Ranking nanobody variants against an Acidithiobacillales globin

The starting design is a 124-residue nanobody that lies against a helical face of a globin from Acidithiobacillales, using its three CDR loops and part of its framework. All structures and binding effects described here are computed predictions, not measurements.

Target sequence: MEQVSPPKRRLEPLCEKITLPVIRAVVDDFYNRIQHHPTLAEPFSIVQDWELHKDRLVHYWWTVSGGLPYKDYRYALGDKHAPLGITHSLVDDWLALFHETMLDHMDADMARRWHGMAAGIGESLRLMFAPR

Starting nanobody: EVQLVESGGGVVQPGRSLRLSCAASGFTFDFFIDHWVRQAPGKGLEWIGYIDINGFENYNPSLKSLVTISRDDSTNTLYLQMNSLRAEDTAIYYCARVTIIWDDDGGFHYKGSWGKGTLVTVSS

Backbone model:
Amino acid sequence: MEQVSPPKRRLEPLCEKITLPVIRAVVDDFYNRIQHHPTLAEPFSIVQDWELHKDRLVHYWWTVSGGLPYKDYRYALGDKHAPLGITHSLVDDWLALFHETMLDHMDADMARRWHGMAAGIGESLRLMFAPR
Amino acid sequence: EVQLVESGGGVVQPGRSLRLSCAASGFTFDFFIDHWVRQAPGKGLEWIGYIDINGFENYNPSLKSLVTISRDDSTNTLYLQMNSLRAEDTAIYYCARVTIIWDDDGGFHYKGSWGKGTLVTVSS
Repeated sequence: MEQVSPPKRRLEPLCEKITLPVIRAVVDDFYNRIQHHPTLAEPFSIVQDWELHKDRLVHYWWTVSGGLPYKDYRYALGDKHAPLGITHSLVDDWLALFHETMLDHMDADMARRWHGMAAGIGESLRLMFAPR
Repeated sequence: EVQLVESGGGVVQPGRSLRLSCAASGFTFDFFIDHWVRQAPGKGLEWIGYIDINGFENYNPSLKSLVTISRDDSTNTLYLQMNSLRAEDTAIYYCARVTIIWDDDGGFHYKGSWGKGTLVTVSS
């Protein structure tokens, strides 16, 4: 079963169901938790402008979840994570904390769906910085 | 199931350019990121770069000046353009697609599909 022409991205508009204010609330809460997390705090200690960092991440998750871009900014996953010393265990910790944070702001179904996209990003990070 | 087939490898002289292709087939899901990765003889995997579902690229900083990734969504084909090739660029080049599959019951799982690779040998 081979397709010559793939269909356009078919998104349930997760961004529209979660909404931008909730994405911001989750990102804000998550990065506050990171700063006090036993394993994630140290890698993220190099962040100098948390508000700018958070703004960029809110936009990132909005566009990844199907939203139209509203900033003239492209988040470079590789460049942003290169100085962090990414390991498989850091990705695991990151995903767990992110999911826990999502659950405090939305129902479990929405959190599971966003967590799934984050897990896909996590797999890309493992490939980029901790290849097996 | 997503299948990926690389092509365009071969023997090239140092200083030349080469374009690799990766034909993807199968179903497209709500989310994916396409990667190029290489493995030089006796070495581990080295990530080259990605292009995400929105068409935004990012590269390994050490290879950024050498490579360009693009994708033709109408043919579901991923490309790697390599310029100014050197002997150390000799490697098997793989494409990979990371995707999320949403189950009917609301569950999900992610799938990393890899091609079989295409050999590039840079030799006088």

Numbering runs sequentially along each chain and follows no antibody scheme. The binder's CDR3 tracks the target helix from Arg112 to Glu123. Further along, binder His35 hydrogen-bonds to target Ser124, and framework residues Val37, Trp47 and Trp114 gather around target Leu127. In CDR2, Tyr50, Phe56 and Asn58 meet the target loop from Arg74 to Gly78, while Phe31 of CDR1 rests on target Val64, Gly120 and Ile121. Each step mutates the binder and is compared with the current lead, the best design up to that point.

Step 1. Tyr50Phe with Tyr59Phe leaves the nanobody a far weaker binder in the prediction. In the lead, binder Tyr50 lies against target Leu77 and Met128 and hydrogen-bonds to the Leu77 backbone, whereas binder Tyr59 has no consistent contact. Phenylalanine keeps the ring but lacks the hydroxyl, so the bond from position 50 is the likely loss. That remains an inference, since the mutations come together and the variant has no reliable pose.

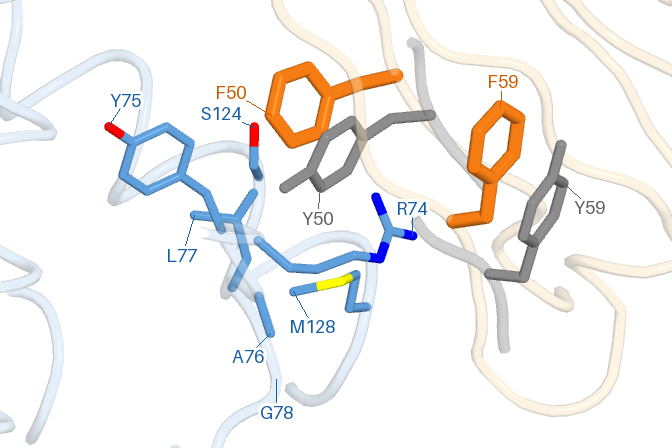
Tyr50Phe and Tyr59Phe near target Arg74 to Gly78, Ser124 and Met128, with old side chains gray, new ones orange and target residues blue. These views use one predicted model apiece and draw its polar contacts as dashes; the description keeps to bonds found in a majority of the models.

Step 2. The Asp30Ile and Phe56Arg variant versus the current lead: they are predicted to bind about the same. Binder Asp30 only brushes target Arg9 to Glu12, and isoleucine finds no lasting partner. Binder residue 56 leaves target Arg74, and as arginine it reaches Thr63 and Pro69 and hydrogen-bonds to the Gly67 backbone. The nanobody shifts, bringing its Pro61 against target Gly78 and its Trp102 into a bond with the target Arg112 backbone. These new contacts bring no net gain, and neither mutation is kept.

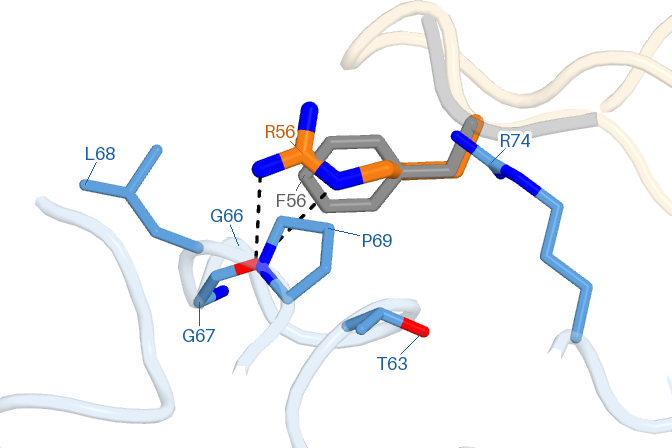
Phe56Arg, with the old binder laid onto the new pose, near target Thr63, Gly67, Pro69 and Arg74.

Step 3. In the Phe27Met and Gly106Asp variant, modelled binding is about as strong as in the current lead. Binder residue 27 stays peripheral, grazing target Gln3 before and Arg9 after. The backbone hydrogen bond from binder Gly106 to target Arg112 is lost, and the aspartate only skims that arginine despite its complementary charge. The pose shifts, and binder Phe108 comes off target Gly116. These losses appear tolerable, but the lead stays.

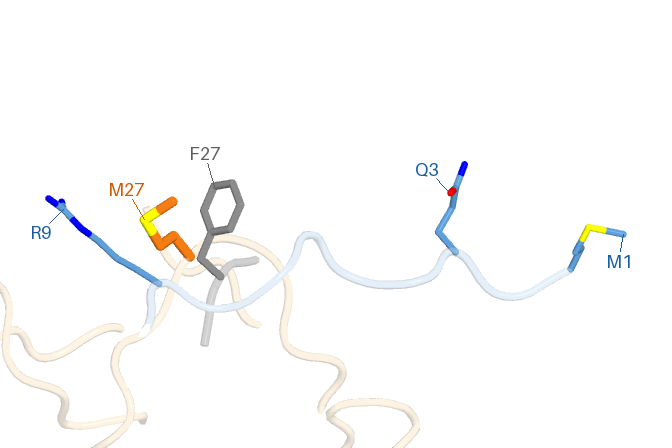
Phe27Met beside target Met1, Gln3 and Arg9.

Step 4. Against the target, the His35Leu and Ile53Trp variant is predicted to perform worse than the current lead. Leucine still touches target Ser124 and Leu127 but cannot make histidine's hydrogen bond to the serine. Binder residue 53 moves from target Arg9 to Val64 and Met117, and both it and binder Asn54 bond to the Val64 backbone. In the shifted pose, target Gly78 gains packing from binder Trp47 and Pro61 but loses its bond to binder Asn58. The added contacts may not repay the lost polar pairing at Ser124, though the tryptophan could also contribute to the decline.

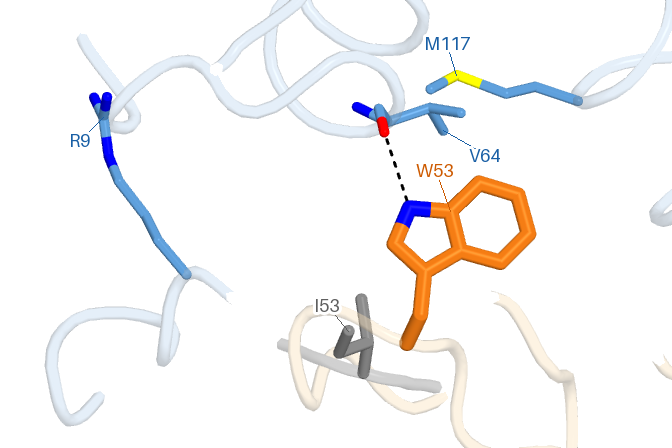
Ile53Trp with target Arg9, Val64 and Met117.

Step 5. Asn58Met with Tyr110Ser leaves the nanobody a roughly equal binder by prediction. Methionine gives up the hydrogen bond to the target Gly78 backbone and only grazes Ala76 and Met128, while the short serine loses most of tyrosine's contact with target Glu123. The backbones of binder Asp103 and Gly107 pick up bonds to target Arg112, which may compensate. Neither original side chain looks indispensable, and the lead is unchanged.

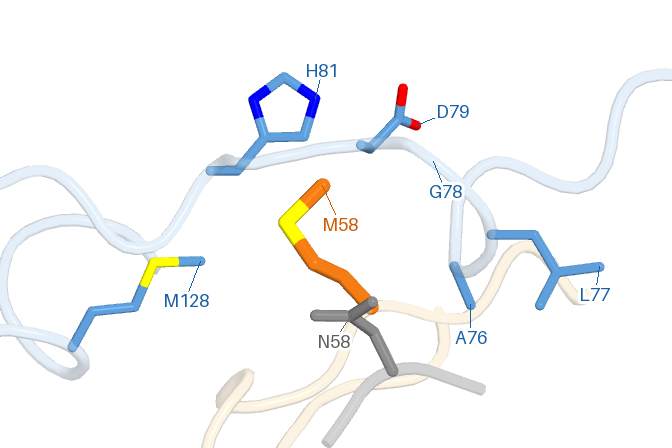
Asn58Met near target Ala76 to Asp79, His81 and Met128.

Step 6. The Ile33His and Ile100Leu variant versus the current lead: the variant is expected to bind more weakly. Binder Ile33 hardly reaches target Ile121 and Ser124, whereas histidine sits against both and hydrogen-bonds to the serine. Binder residue 100, however, leaves target Gly116 and Gly120 for a glancing contact with Leu11, and binder Asn58 loses its bond to target Gly78. Glycines leave a shallow patch on a helix, where the shape of the partner matters, so leucine's different branching may cost more than the histidine adds.

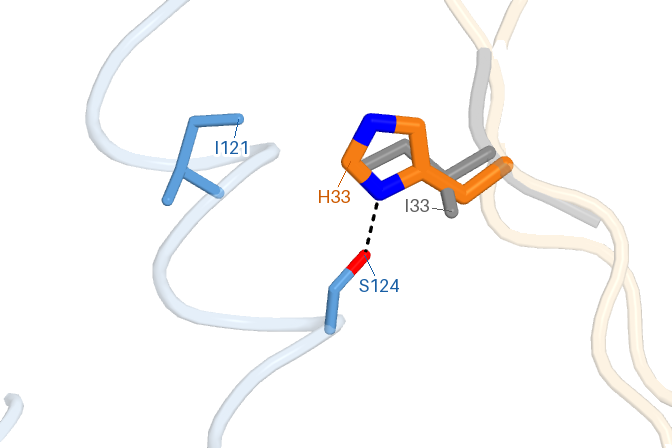
Ile33His beside target Ile121 and Ser124.

Step 7. In the Asn58Pro and Val98Ala variant, computed binding is weaker than in the current lead. No dependable pose emerges, so we can reason only from the old contacts. Proline cannot reproduce the bond from binder Asn58 to target Gly78 and also constrains the backbone, while alanine trims a side chain that covers target Gly120 and Glu123. Since that bond is expendable in step 5, backbone strain or lost packing seems the likelier cause.

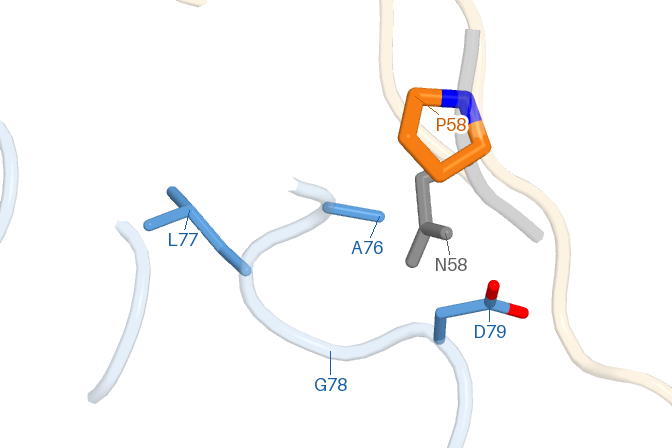
Asn58Pro beside target Ala76, Leu77, Gly78 and Asp79.

Step 8. Against the target, the Gly26Gln and His35Leu variant is predicted to do worse than the current lead. Its placement is uncertain, but in the lead binder Gly26 scarcely meets target Gln3, while binder His35 engages target Ser124 and Leu127. Sharing His35Leu with step 4 strengthens the suspicion that the serine needs its polar partner, although neither step isolates that mutation.

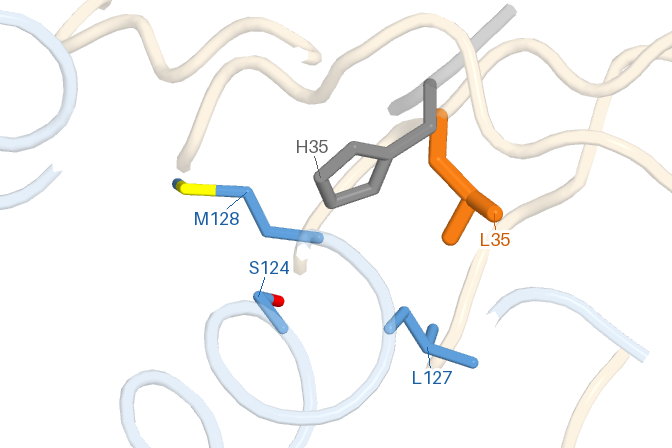
His35Leu with target Ser124, Leu127 and Met128.

Step 9. Ile33Lys with Phe56Ser makes the nanobody a far weaker predicted binder. Lysine brings a charge close to where target Ile121 and Ser124 sit in the lead, and serine removes the ring that rests on target Arg74. Burying an unpaired charge is costly and could compound the lost packing, but there is no trustworthy pose to confirm either effect.

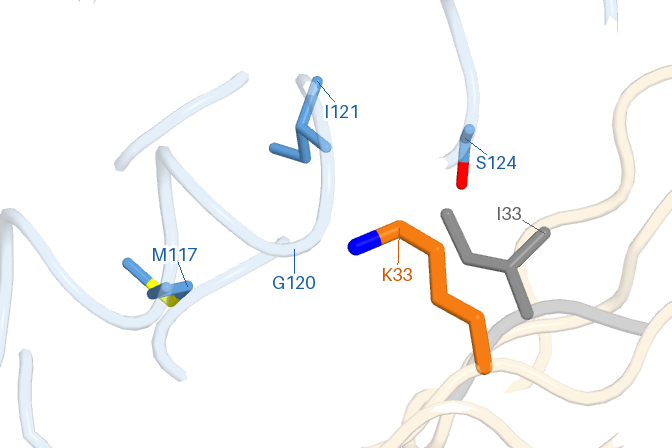
Ile33Lys near target Met117, Gly120, Ile121 and Ser124.

Step 10. The His35Asp and Asn54Gly variant versus the current lead: the variant binds more weakly in the calculation. Binder Asn54 makes only marginal contact with target Arg9, Thr63 and Val64, so suspicion again falls on position 35. Aspartate can hydrogen-bond, but it is short and charged, and probably a poor substitute for a ring against target Ser124 and Leu127. Glycine might also loosen CDR2, and the complex is too poorly defined to separate the two.

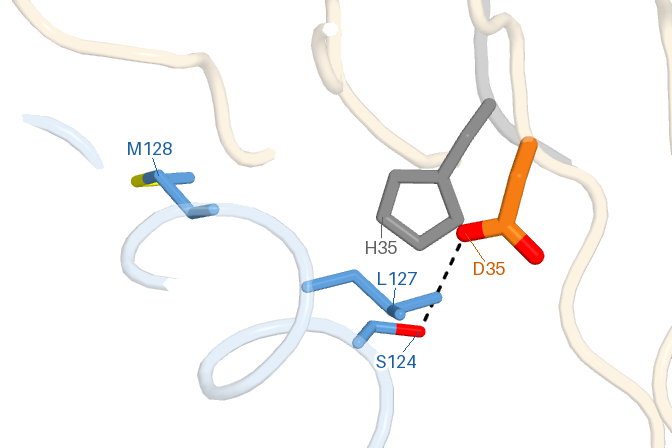
His35Asp with target Ser124, Leu127 and Met128.

Step 11. In the His35Leu and Asn58Trp variant, predicted binding is far weaker than in the current lead. The side chains that bond to target Ser124 and Gly78 are both replaced, and no convincing pose results. The drop exceeds that of the other His35Leu variants, suggesting that tryptophan may be too bulky beside the target loop at Ala76 to Gly78.

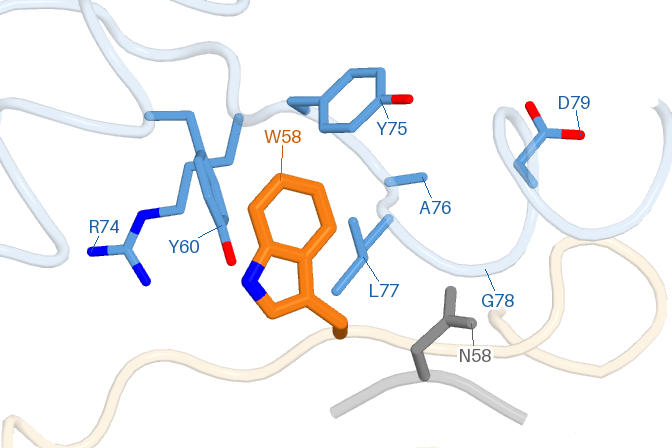
Asn58Trp near target Tyr60 and Arg74 to Asp79.

Step 12. Against the target, the Asp30Glu and Val98Ile variant is predicted to perform better than the current lead. Each side chain grows by one carbon. Binder Glu30 just brushes target Leu11, and Ile98 keeps target Glu123 but loses Gly120. Elsewhere, binder Phe31 gains target Leu11, and binder Trp102 and Gly107 form hydrogen bonds with target Arg112, while those from binder Gly106 to Arg112 and from Asn58 to Gly78 disappear. The mutated residues' own contacts do not explain the gain, which may come from these adjustments around them. Both mutations carry forward in the new lead.

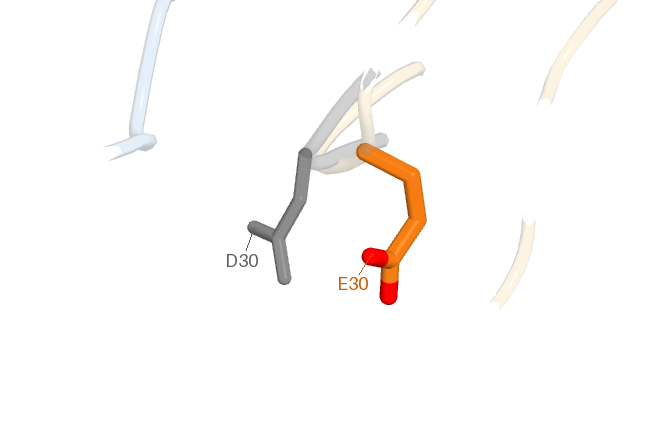
Asp30Glu, with the old binder laid onto the new pose and no target residue close enough to draw.

Step 13. Asn54Glu with Ile100Ser leaves the nanobody a weaker binder as modelled. In the new lead, binder Asn54 hydrogen-bonds to the backbone of target Thr63 and Val64. Glutamate, which lacks the amide donor, only skims target Arg10, Thr63 and Gly66. Serine replaces the packing of binder Ile100 on target Gly116 and Gly120 with faint contacts to Gly116 and Met117. Other CDR3 residues gain some packing along the helix, but binder Phe31, Tyr50 and Asn58 lose interactions. As in step 6, uncovering the glycine patch is a plausible cost, and both mutations are dropped.

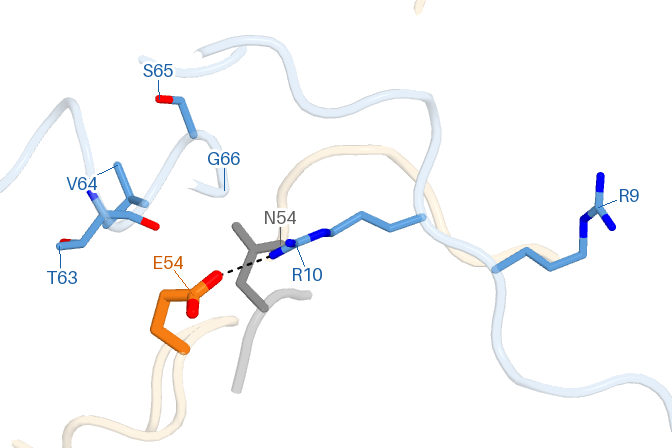
Asn54Glu near target Arg9, Arg10 and Thr63 to Gly66.

Step 14. The Trp102Glu and Phe108Tyr variant versus the current lead: the variant is predicted to bind more tightly. Binder Trp102 covers target Arg112, Arg113, Gly116 and Met117 in the lead, whereas glutamate merely grazes target Arg10. The pose shifts, and binder residue 108 moves from target His115, Gly116 and Ala119 to Arg113, Gly116 and Met117, taking over much of the vacated surface. Binder Ile100 gains target Met117 and Ile121, and binder Asp105 forms a salt bridge with target Arg112, though binder Phe31, Ile33 and Tyr50 lose some packing. The benefit may lie in this reseating of CDR3, and neither mutation can be credited alone. Both are kept.

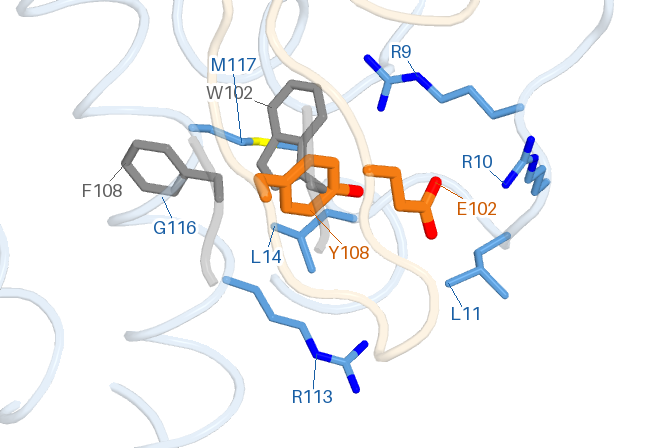
Phe108Tyr and Trp102Glu, with the old binder laid onto the new pose, near target Arg10, Arg113, Gly116 and Met117.

Step 15. In the Phe56Val and Glu102Trp variant, computed binding is stronger than in the current lead. Valine gives up target His59 and Pro69, keeps Arg74 and adds Ala76. The pose shifts again, and the restored tryptophan occupies a different site, lying against target Pro13, Ser65 and Gly66 and hydrogen-bonding to the Val64 backbone. Binder Phe31 gains target Tyr60, Ile100 reaches target Val64, and His109 bonds to target Arg112. The binder's Asp105 salt bridge is lost, as is Tyr108's packing on target Arg113 and Gly116. The tryptophan's new seat is an attractive explanation, but the valine may share in the gain. Both mutations are retained.

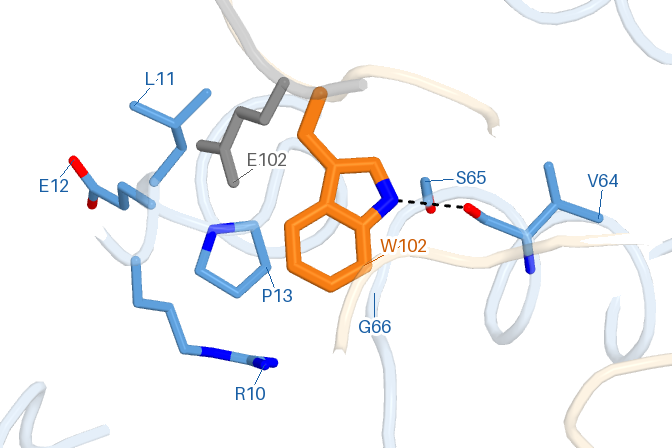
Glu102Trp, with the old binder laid onto the new pose, near target Arg10 to Pro13 and Val64 to Gly66.

This last variant is the best of the series, ranking far above the start in predicted binding, with a confidently modelled interface. It carries Asp30Glu, Phe56Val, Val98Ile and Phe108Tyr, with position 102 back to tryptophan.

Final nanobody: EVQLVESGGGVVQPGRSLRLSCAASGFTFEFFIDHWVRQAPGKGLEWIGYIDINGVENYNPSLKSLVTISRDDSTNTLYLQMNSLRAEDTAIYYCARITIIWDDDGGYHYKGSWGKGTLVTVSS

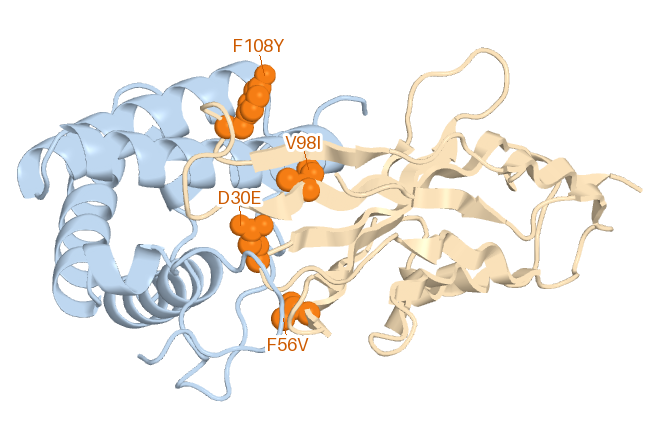
The final complex, with the target pale blue, the binder pale orange and the side chains that differ from the start as orange spheres.

For this target, the predictions favor hydrophobic cover over the helix, supported by well-placed hydrogen bonds. Because every step pairs mutations, the preferences at single positions are inferred. Binder His35 supplies a polar ring for target Ser124, and Tyr50 offers both packing and a hydroxyl for the target Leu77 backbone. Framework Val37, Trp47 and Trp114 enclose target Leu127. Isoleucines at binder positions 98 and 100 suit the shallow surface around target Gly120, while the binder's aromatic Phe31 and Trp102 cover the region around target Val64. At the basic end of the helix, the final model pairs binder Asp103 with target Arg113, and Asp104 with both Arg112 and Arg113, with binder His109 alongside.

The predictions allow more freedom at binder positions 27, 30, 56, 106 and 110. They disfavor variants that remove the Tyr50 hydroxyl, replace His35 with leucine or aspartate, put lysine or histidine at 33, place proline or tryptophan at 58, shrink residue 98, or exchange Ile100 for leucine or serine. New contacts alone are a poor guide: the variants with better predicted binding all keep His35, Tyr50 and Ile100 while the CDR3 contacts rearrange.